Edits to a nanobody directed at an AsnC family transcriptional regulator

The target was an AsnC family transcriptional regulator from Bacillales.

Target sequence: MGDQVEGIDELDLKILSYLQDDGRMTFKEIAARIGVAERTVRLRVANLKEDGVLSIVGVVSPIKVGLKTMAAIQIVAEQQKIQQCINELMELDEVRFVSLTTGEYQILSEVCVRSQEELGDFVEQKLNNVTGILRMNIILELKIFKNKFNFIRE

Starting nanobody, numbered sequentially along its chain: QVQLQESGGGLVQAGGSLRLSCAASGSTDNIFSMGWYRQAPGKLRELVAAINSSGKITYADSVKGRFTISRDNAKNTVYLQMNSLKAEDTAVYYCNAIRQEGNEFDFYWGQGTQVTVSS

Backbone model:
């Protein structure tokens, strides 16, 4: 089957669908389910990984490892320092997500820490050192009902 | 809006003392934290000491036992008493305030004051 997405065809999507549900599924099993040679699956997965489309990793529950406080942080940054602010945020271990946004705020970030006290310390000691932050809005995530990485829909 | 005015920097010999002051003016009624940061040439700005609204004090390990932060709420002023100064303490010292209203945090910085420790 030809192009359905830039550089990704229908066979690639089927392979991705299986691996997003079970990253340990063997190439032999995937090949059998799709009806292609195992070598074909191996080559496609290698290309998908090389191109950055697929990453196979273990996903850890933050709560179960003691990171019980999650917060979204909306940031107003100095116009000329937005990229520097982003780069510095990306280096902080507590920060799991950084994006450039439209609207009132220029940056949306998400942090994961052990407690509300640790969040306060993080703001006071680390965020305060990030270049260009003028204002931020911190939104505690009280309960998380859905947090999935399944982008290939069946 | 908060304005910060630092004073007390200067040249001092190693082993000496300096006392930095930072006076806050404007909307000072919701200050979450006030503190001191420093930046030496070619280095990142680092926390020196901070005091929050509940009175919790934090010091960098490199200054514990030598520096003391204190606050005078009547004057909206924080002080940094720096004793037993070392050459490594040479830096521009910046006063910082974080104002909190609800979920919103606003960051304010002074212009900085130079501290130079000579041998």
């Amino acid at each position: 089957m030809g192009d359905q997405v830039e550089g990704i065809d229908e066979l690639d999507l089927k392979i991705l669908s299986y691996l997003q549900d079970d990253g340990r599924m063997t190439f032999k099993e995937i090949a059998a389910r799709i009806g292609v040679a195992e070598r074909t699956v191996r080559l496609r997965v290698a290309n998908l990984k090389e191109d950055g489309v697929l990453s196979i990793v273990g996903v850890v529950s933050p709560i179960k490892v003691g990171l019980k406080t999650m917060a979204a942080i909306q940031i107003v940054a100095e116009q000329q320092k937005i990229q520097q602010c982003i780069n510095e945020l990306m280096e902080l271990d507590e920060v799991r997500f950084v994006s450039l946004t439209t609207g009132e705020y220029q940056i949306l970030s998400e942090v994961c820490v052990r407690s509300q006290e640790e969040l306060g310390d993080f703001v006071e000691q680390k965020l305060n050192n990030v270049t260009g932050i003028l204002r931020m809005n911190i939104i505690l995530e009280l309960k998380i009902f859905k947090n999935k990485f399944n982008f290939i829909r069946e | 809006q908060v304005q910060l005015q630092e004073s007390g920097g200067g040249l001092v010999q190693a082993g000496g003392s300096l006392r930095l002051s930072c006076a806050a003016s404007g909307s000072t009624d919701n200050i979450f934290s006030m503190g001191w940061y420093r930046q030496a040439p070619g280095k990142l700005r680092e926390l020196v000491a901070a005091i929050n609204s509940s009175g919790k004090i934090t010091y960098a390990d490199s200054v514990k036992g030598r520096f003391t932060i204190s606050r005078d709420n009547a004057k909206n002023t924080v002080y940094l008493q720096m004793n037993s100064l070392k050459a490594e303490d040479t830096a521009v010292y910046y006063c910082n305030a974080i104002r909190q209203e609800g979920n919103e945090f606003d960051f304010y910085w002074g212009q900085g004051t130079q501290v130079t420790v000579s041998s």

All structures and outcomes below came from computational prediction rather than measurement, and real binding may differ.

1. The first candidate combined F32N in CDR1 with N96T in CDR3 and was predicted to bind more weakly than the starting design, the initial baseline. The binder's Phe32 had only grazed target Gly120, while its Asn96 had hydrogen-bonded to target Asn128. The candidate could not be placed reliably on the target. Threonine may have been too short to keep that bond, but the two edits could not be judged separately.

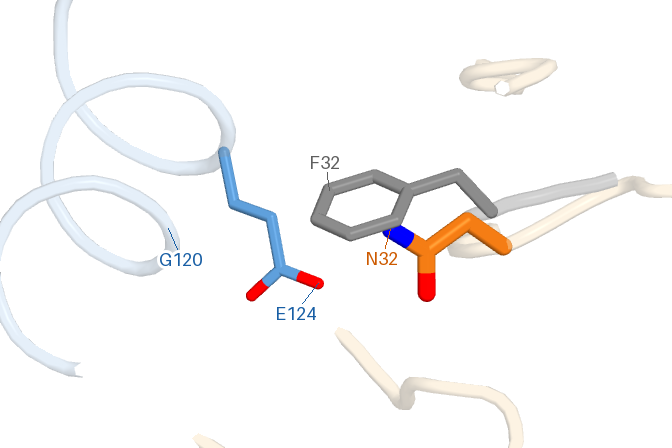
F32N beside target Gly120 and Glu124, with the old side chain in gray, the new one in orange and target residues in blue. The close-ups each come from a single predicted structure, whose polar contacts are dashed; the text counts only contacts that most of the models share.

2. F107Y, in CDR3, was predicted to be deleterious. The binder's Phe107 had rested against target Asn128, Ile133 and Met136, with a backbone hydrogen bond to Leu134. Tyrosine gave no dependable binding arrangement, perhaps because its hydroxyl added length and polarity at a largely nonpolar spot.

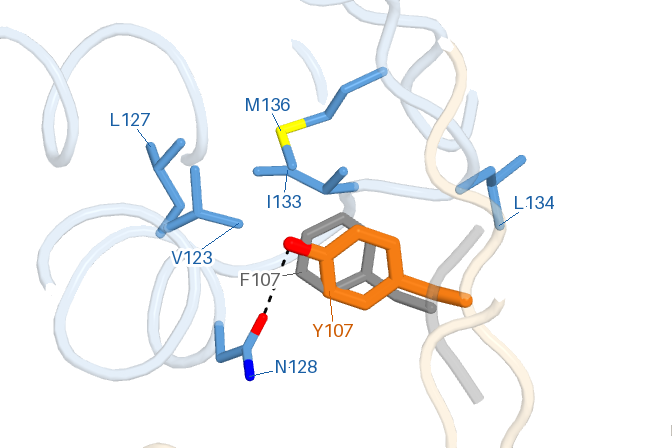
F107Y with target Asn128, Ile133, Leu134 and Met136.

3. With F107L, predicted affinity was far higher. Leucine kept the same target partners and backbone bond as phenylalanine. Elsewhere, the binder's Asp106 gained a salt bridge to target Arg135, while its Tyr37 stopped packing against target Asn128. These small shifts hardly explained so large a gain, though a compact, branched hydrocarbon may have fitted more comfortably than a ring. This candidate became the baseline.

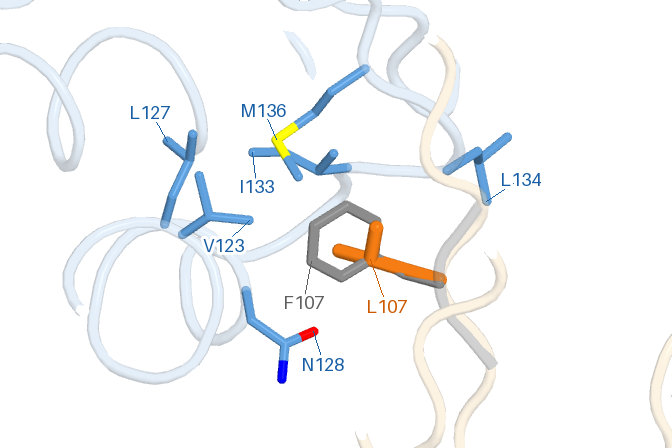
F107L among target Asn128, Ile133, Leu134 and Met136.

4. E104P, in CDR3, came out far behind in the prediction. The binder's Glu104 had hydrogen-bonded to target Tyr105 and lain against Asn137, although it sat near the like charge of the target's own Glu104. The proline variant yielded no trustworthy complex. Proline removed the polar side chain and may also have distorted the stretch of backbone that paired with the target's strand.

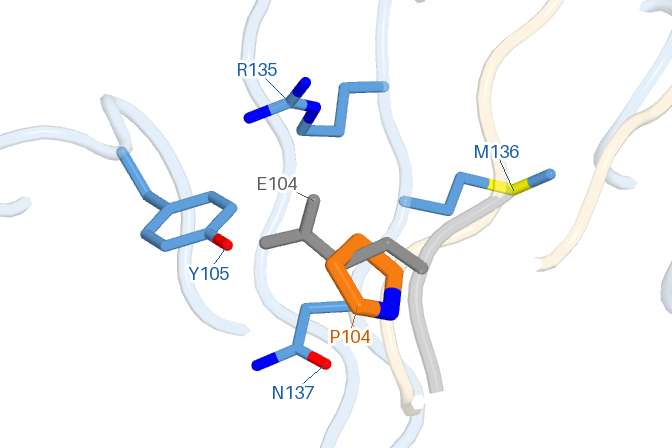
E104P near target Tyr105, Arg135 and Asn137.

5. The I98W candidate was predicted to bind much more weakly. In CDR3, the binder's Ile98 had packed against Asn128 of the target helix. With tryptophan the binding position was uncertain, suggesting that the large indole ring lacked room there.

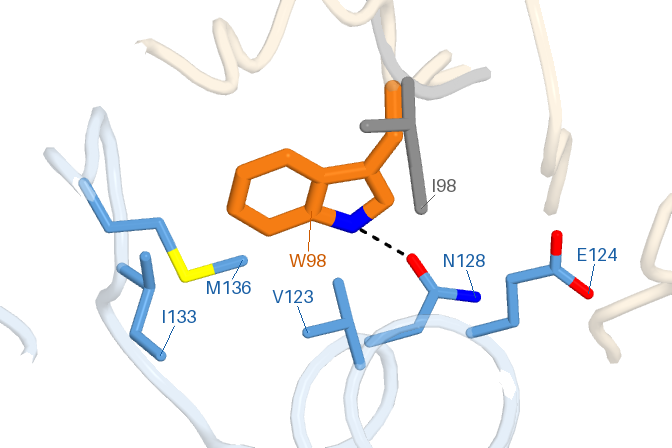
I98W alongside target Val123, Glu124 and Asn128.

6. L107K was predicted to be strongly deleterious. Lysine retained leucine's contacts and added hydrogen bonds to the backbone of target Asn128 and Val130. The binder's Ser33 gained a hydrogen bond to target Glu124, but its Phe32 and Trp109 lost their packing on target Glu124 and Asn128, respectively. The new bonds probably could not repay the cost of placing a charge beside nonpolar side chains.

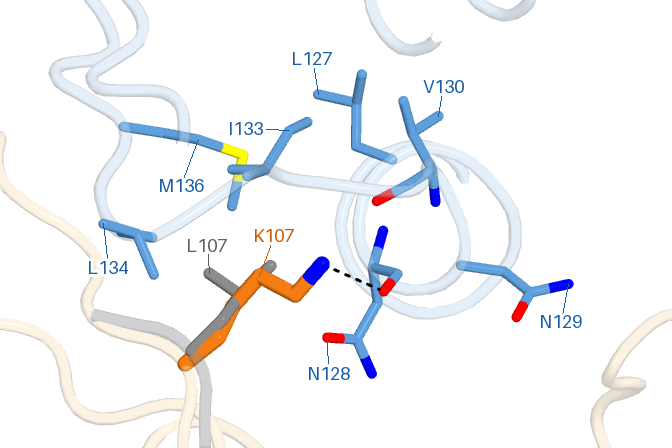
L107K with target Asn128, Val130, Ile133 and Met136.

7. Predicted affinity was lower with S33D, in CDR1. The binder's Ser33 had sat against target Glu124. Aspartate kept that contact but brought one negative charge close to another, making repulsion the likely cause.

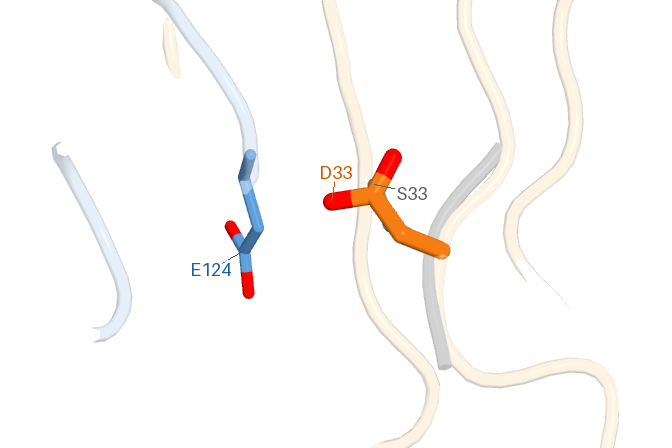
S33D next to target Glu124.

8. D106E, in CDR3, was predicted to be neutral and was not retained. Glutamate still lay against target Arg135 but no longer formed aspartate's salt bridge. The binder's Ser33 gained a hydrogen bond to target Glu124, while its Leu47 and Phe105 lost packing against target Gln125 and Met136, respectively. The salt bridge apparently contributed little.

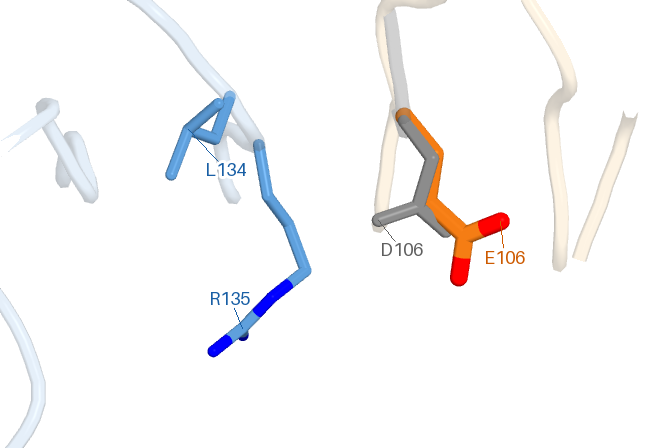
D106E by target Leu134 and Arg135.

9. I98T came out behind in the prediction. The smaller threonine scarcely reached target Asn128, and the binder's Tyr37 and Asn96 both lost their hydrogen bonds to that residue. Its Phe32 also slipped from target Glu124. Isoleucine thus seemed to support the surrounding polar contacts as well as making its own.

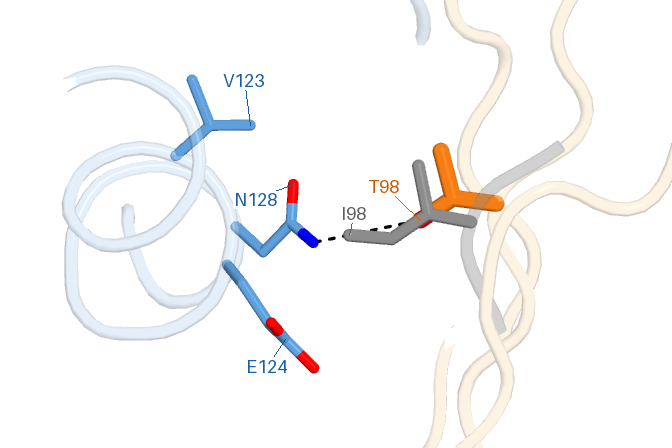
I98T facing target Val123, Glu124 and Asn128.

10. The candidate carrying L107D was predicted to bind far more weakly. Leucine had contacted target Asn128, Ile133 and Met136, whereas aspartate left no credible arrangement to inspect. As with lysine, a charge was probably ill suited to this site.

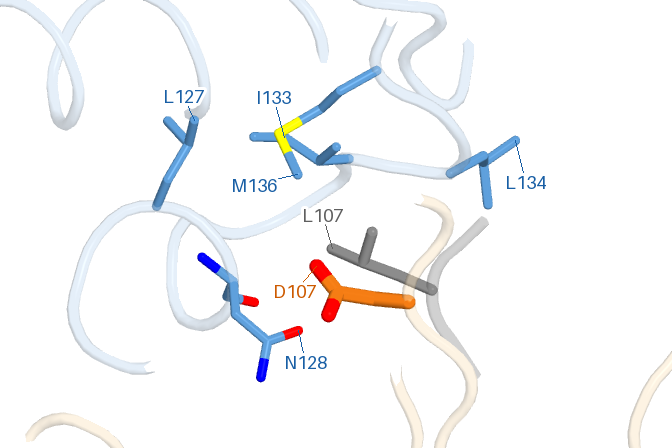
L107D, laid onto the earlier design's pose, with target Asn128, Ile133 and Met136.

11. F32W and D106T together were predicted to be beneficial. Phenylalanine had packed against target Glu124, and tryptophan extended that contact along the helix to Gly120 and Val123. Threonine gave up the salt bridge and only brushed target Leu134 and Arg135. The binder's Ser33 gained a hydrogen bond and its Ala50 a packing contact with target Glu124, while its Phe105 lost packing on target Met136. Broader coverage of the helix was a plausible cause, but neither edit was tested alone. Both entered the baseline.

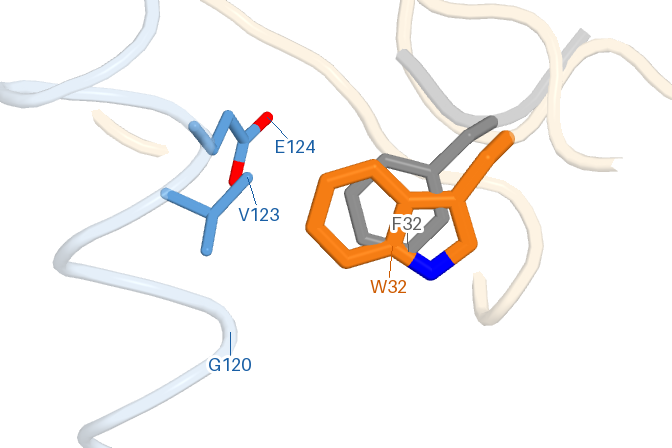
F32W against target Gly120, Val123 and Glu124.

12. Pairing N103G with L107F, both in CDR3, made predicted affinity much lower. Glycine preserved asparagine's backbone hydrogen bond to target Ile138. Phenylalanine kept leucine's contacts and also reached target Val123 and Leu127, and the binder's Ile98 and Phe105 gained packing. However, the binder's Glu104 lost its hold on target Tyr105 and Asn137. Added contact was no guarantee of a better fit, and either the restored ring or glycine's flexibility could have been responsible.

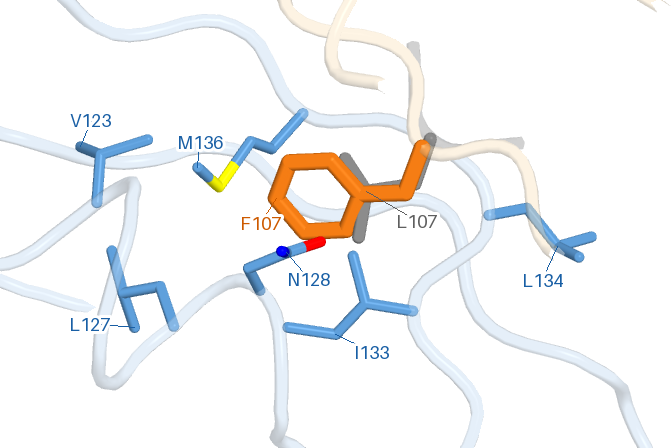
L107F amid target Val123, Leu127, Asn128, Ile133 and Met136.

13. F105L, in CDR3, was predicted to weaken binding. Like phenylalanine, leucine bonded through its backbone to target Met136 and packed against Ile138, and it added side-chain contact with Met136. The contacts did not account for the decline, although the broader ring may have covered this nonpolar surface better.

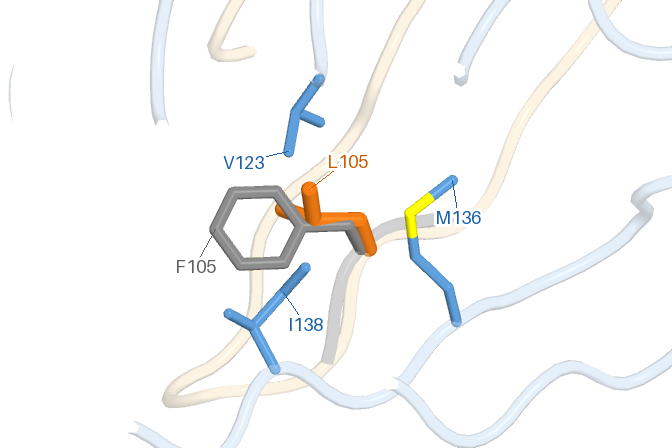
F105L with target Val123, Met136 and Ile138.

14. The prediction put N103L far behind the baseline. The backbone bond to target Ile138 survived, but the binder's neighboring Glu104 again lost its hydrogen bond to target Tyr105 and its contact with Asn137. Because the same loss had accompanied glycine, asparagine may have held this part of CDR3 in the shape those contacts required.

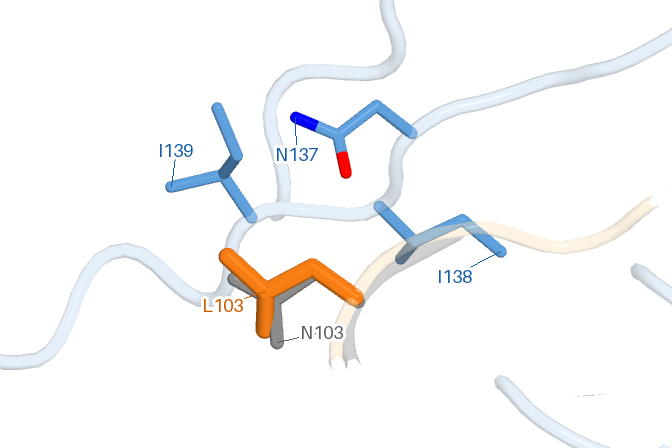
N103L near target Asn137, Ile138 and Ile139.

15. The candidate with I51L in CDR2 and I98V in CDR3 had lower predicted affinity. Binder position 51 remained marginal to target Glu124 with either residue. Valine made only faint contact with target Asn128, the binder's Tyr37 and Asn96 lost their hydrogen bonds to it, and its Ser33 no longer packed against target Glu124. The resemblance to I98T pointed to the shorter side chain at 98, though I51L could not be excluded.

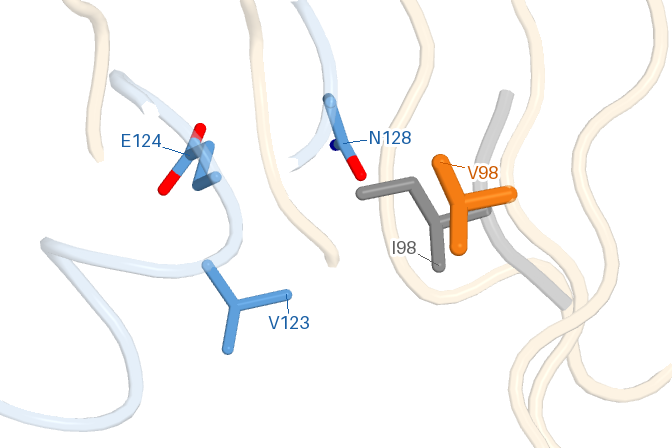
I98V beside target Val123, Glu124 and Asn128.

16. With N52R, in CDR2, the nanobody was predicted to bind more tightly. Asparagine had hardly reached target Glu124. Arginine formed salt bridges with Asp121 and Glu124, hydrogen-bonded to the backbone of Gly120, and packed against Gly120 and Glu124. The binder's Asn103 gained packing on target Ile138, while its Thr58 lost contact with target Gln125. A long, positive side chain appeared to complement this acidic helix face, and the candidate became the baseline.

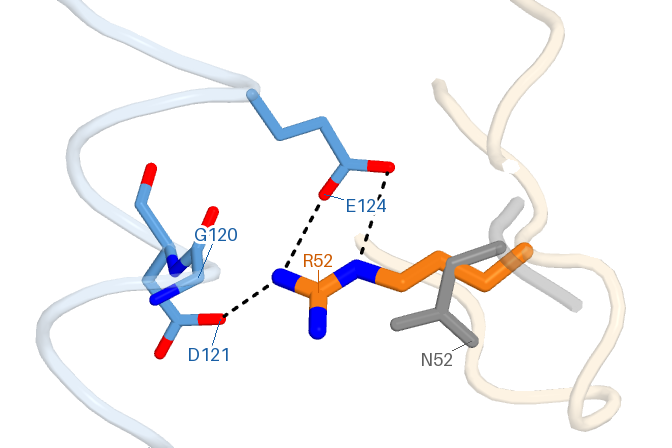
N52R with target Gly120, Asp121 and Glu124.

17. L107H was predicted to be highly deleterious. Histidine kept the backbone bond to target Leu134 and the packing against Asn128 and Met136, and it added a hydrogen bond to Asn128, but it lost contact with Ile133. The binder's Tyr37 gained packing on target Asn128 as its Trp109 lost it. A polar ring seemed a poor substitute for leucine's hydrocarbon.

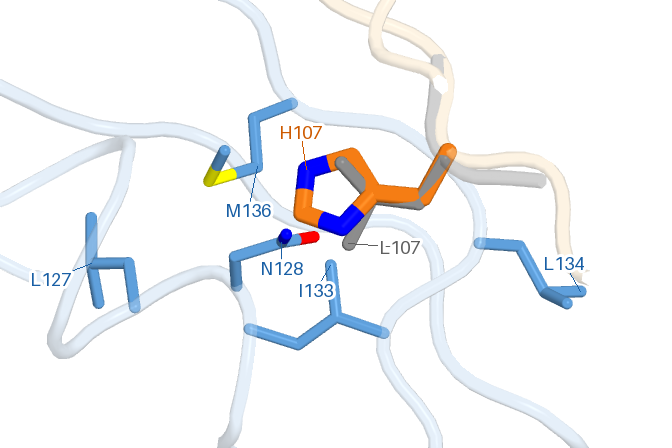
L107H among target Asn128, Ile133, Leu134 and Met136.

The best design overall was candidate 16, carrying F32W, N52R, D106T and F107L. It was predicted to bind far more tightly than the starting nanobody, with a confidently modelled interface.

Final sequence: QVQLQESGGGLVQAGGSLRLSCAASGSTDNIWSMGWYRQAPGKLRELVAAIRSSGKITYADSVKGRFTISRDNAKNTVYLQMNSLKAEDTAVYYCNAIRQEGNEFTLYWGQGTQVTVSS

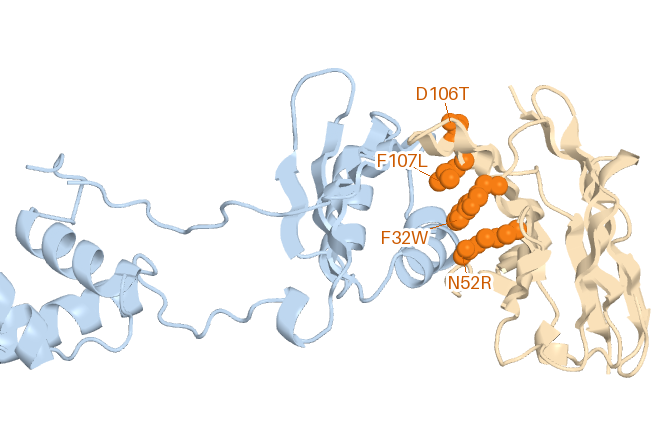
The whole final complex, with the target in pale blue, the binder in pale orange and side chains that differ from the start as orange spheres.

Taken together, the predictions favored a binder that engaged both a helix and a strand of the target. At the acidic helix face of Glu117, Asp121 and Glu124, they favored positive side chains, supplied by the binder's Arg52 and Lys56, and disfavored an acid at binder position 33. Tryptophan at 32 covered target Gly120 and Val123, though its benefit was seen only together with D106T. Target Asn128 and Asn129 took hydrogen bonds from the binder's Tyr37, Arg45 and Asn96. Isoleucine was preferred at nearby binder position 98, where designs with larger or smaller residues fell behind.

Along the target strand from Leu134 to Ile138, the predictions favored backbone pairing through binder positions 103, 105 and 107. The preferred side chains were asparagine at 103, glutamate rather than proline at 104, and phenylalanine at 105, while the salt bridge from 106 appeared dispensable. At 107, against target Ile133 and Met136, they favored the compact, nonpolar leucine, and argued for avoiding charges and rings even where these added contacts.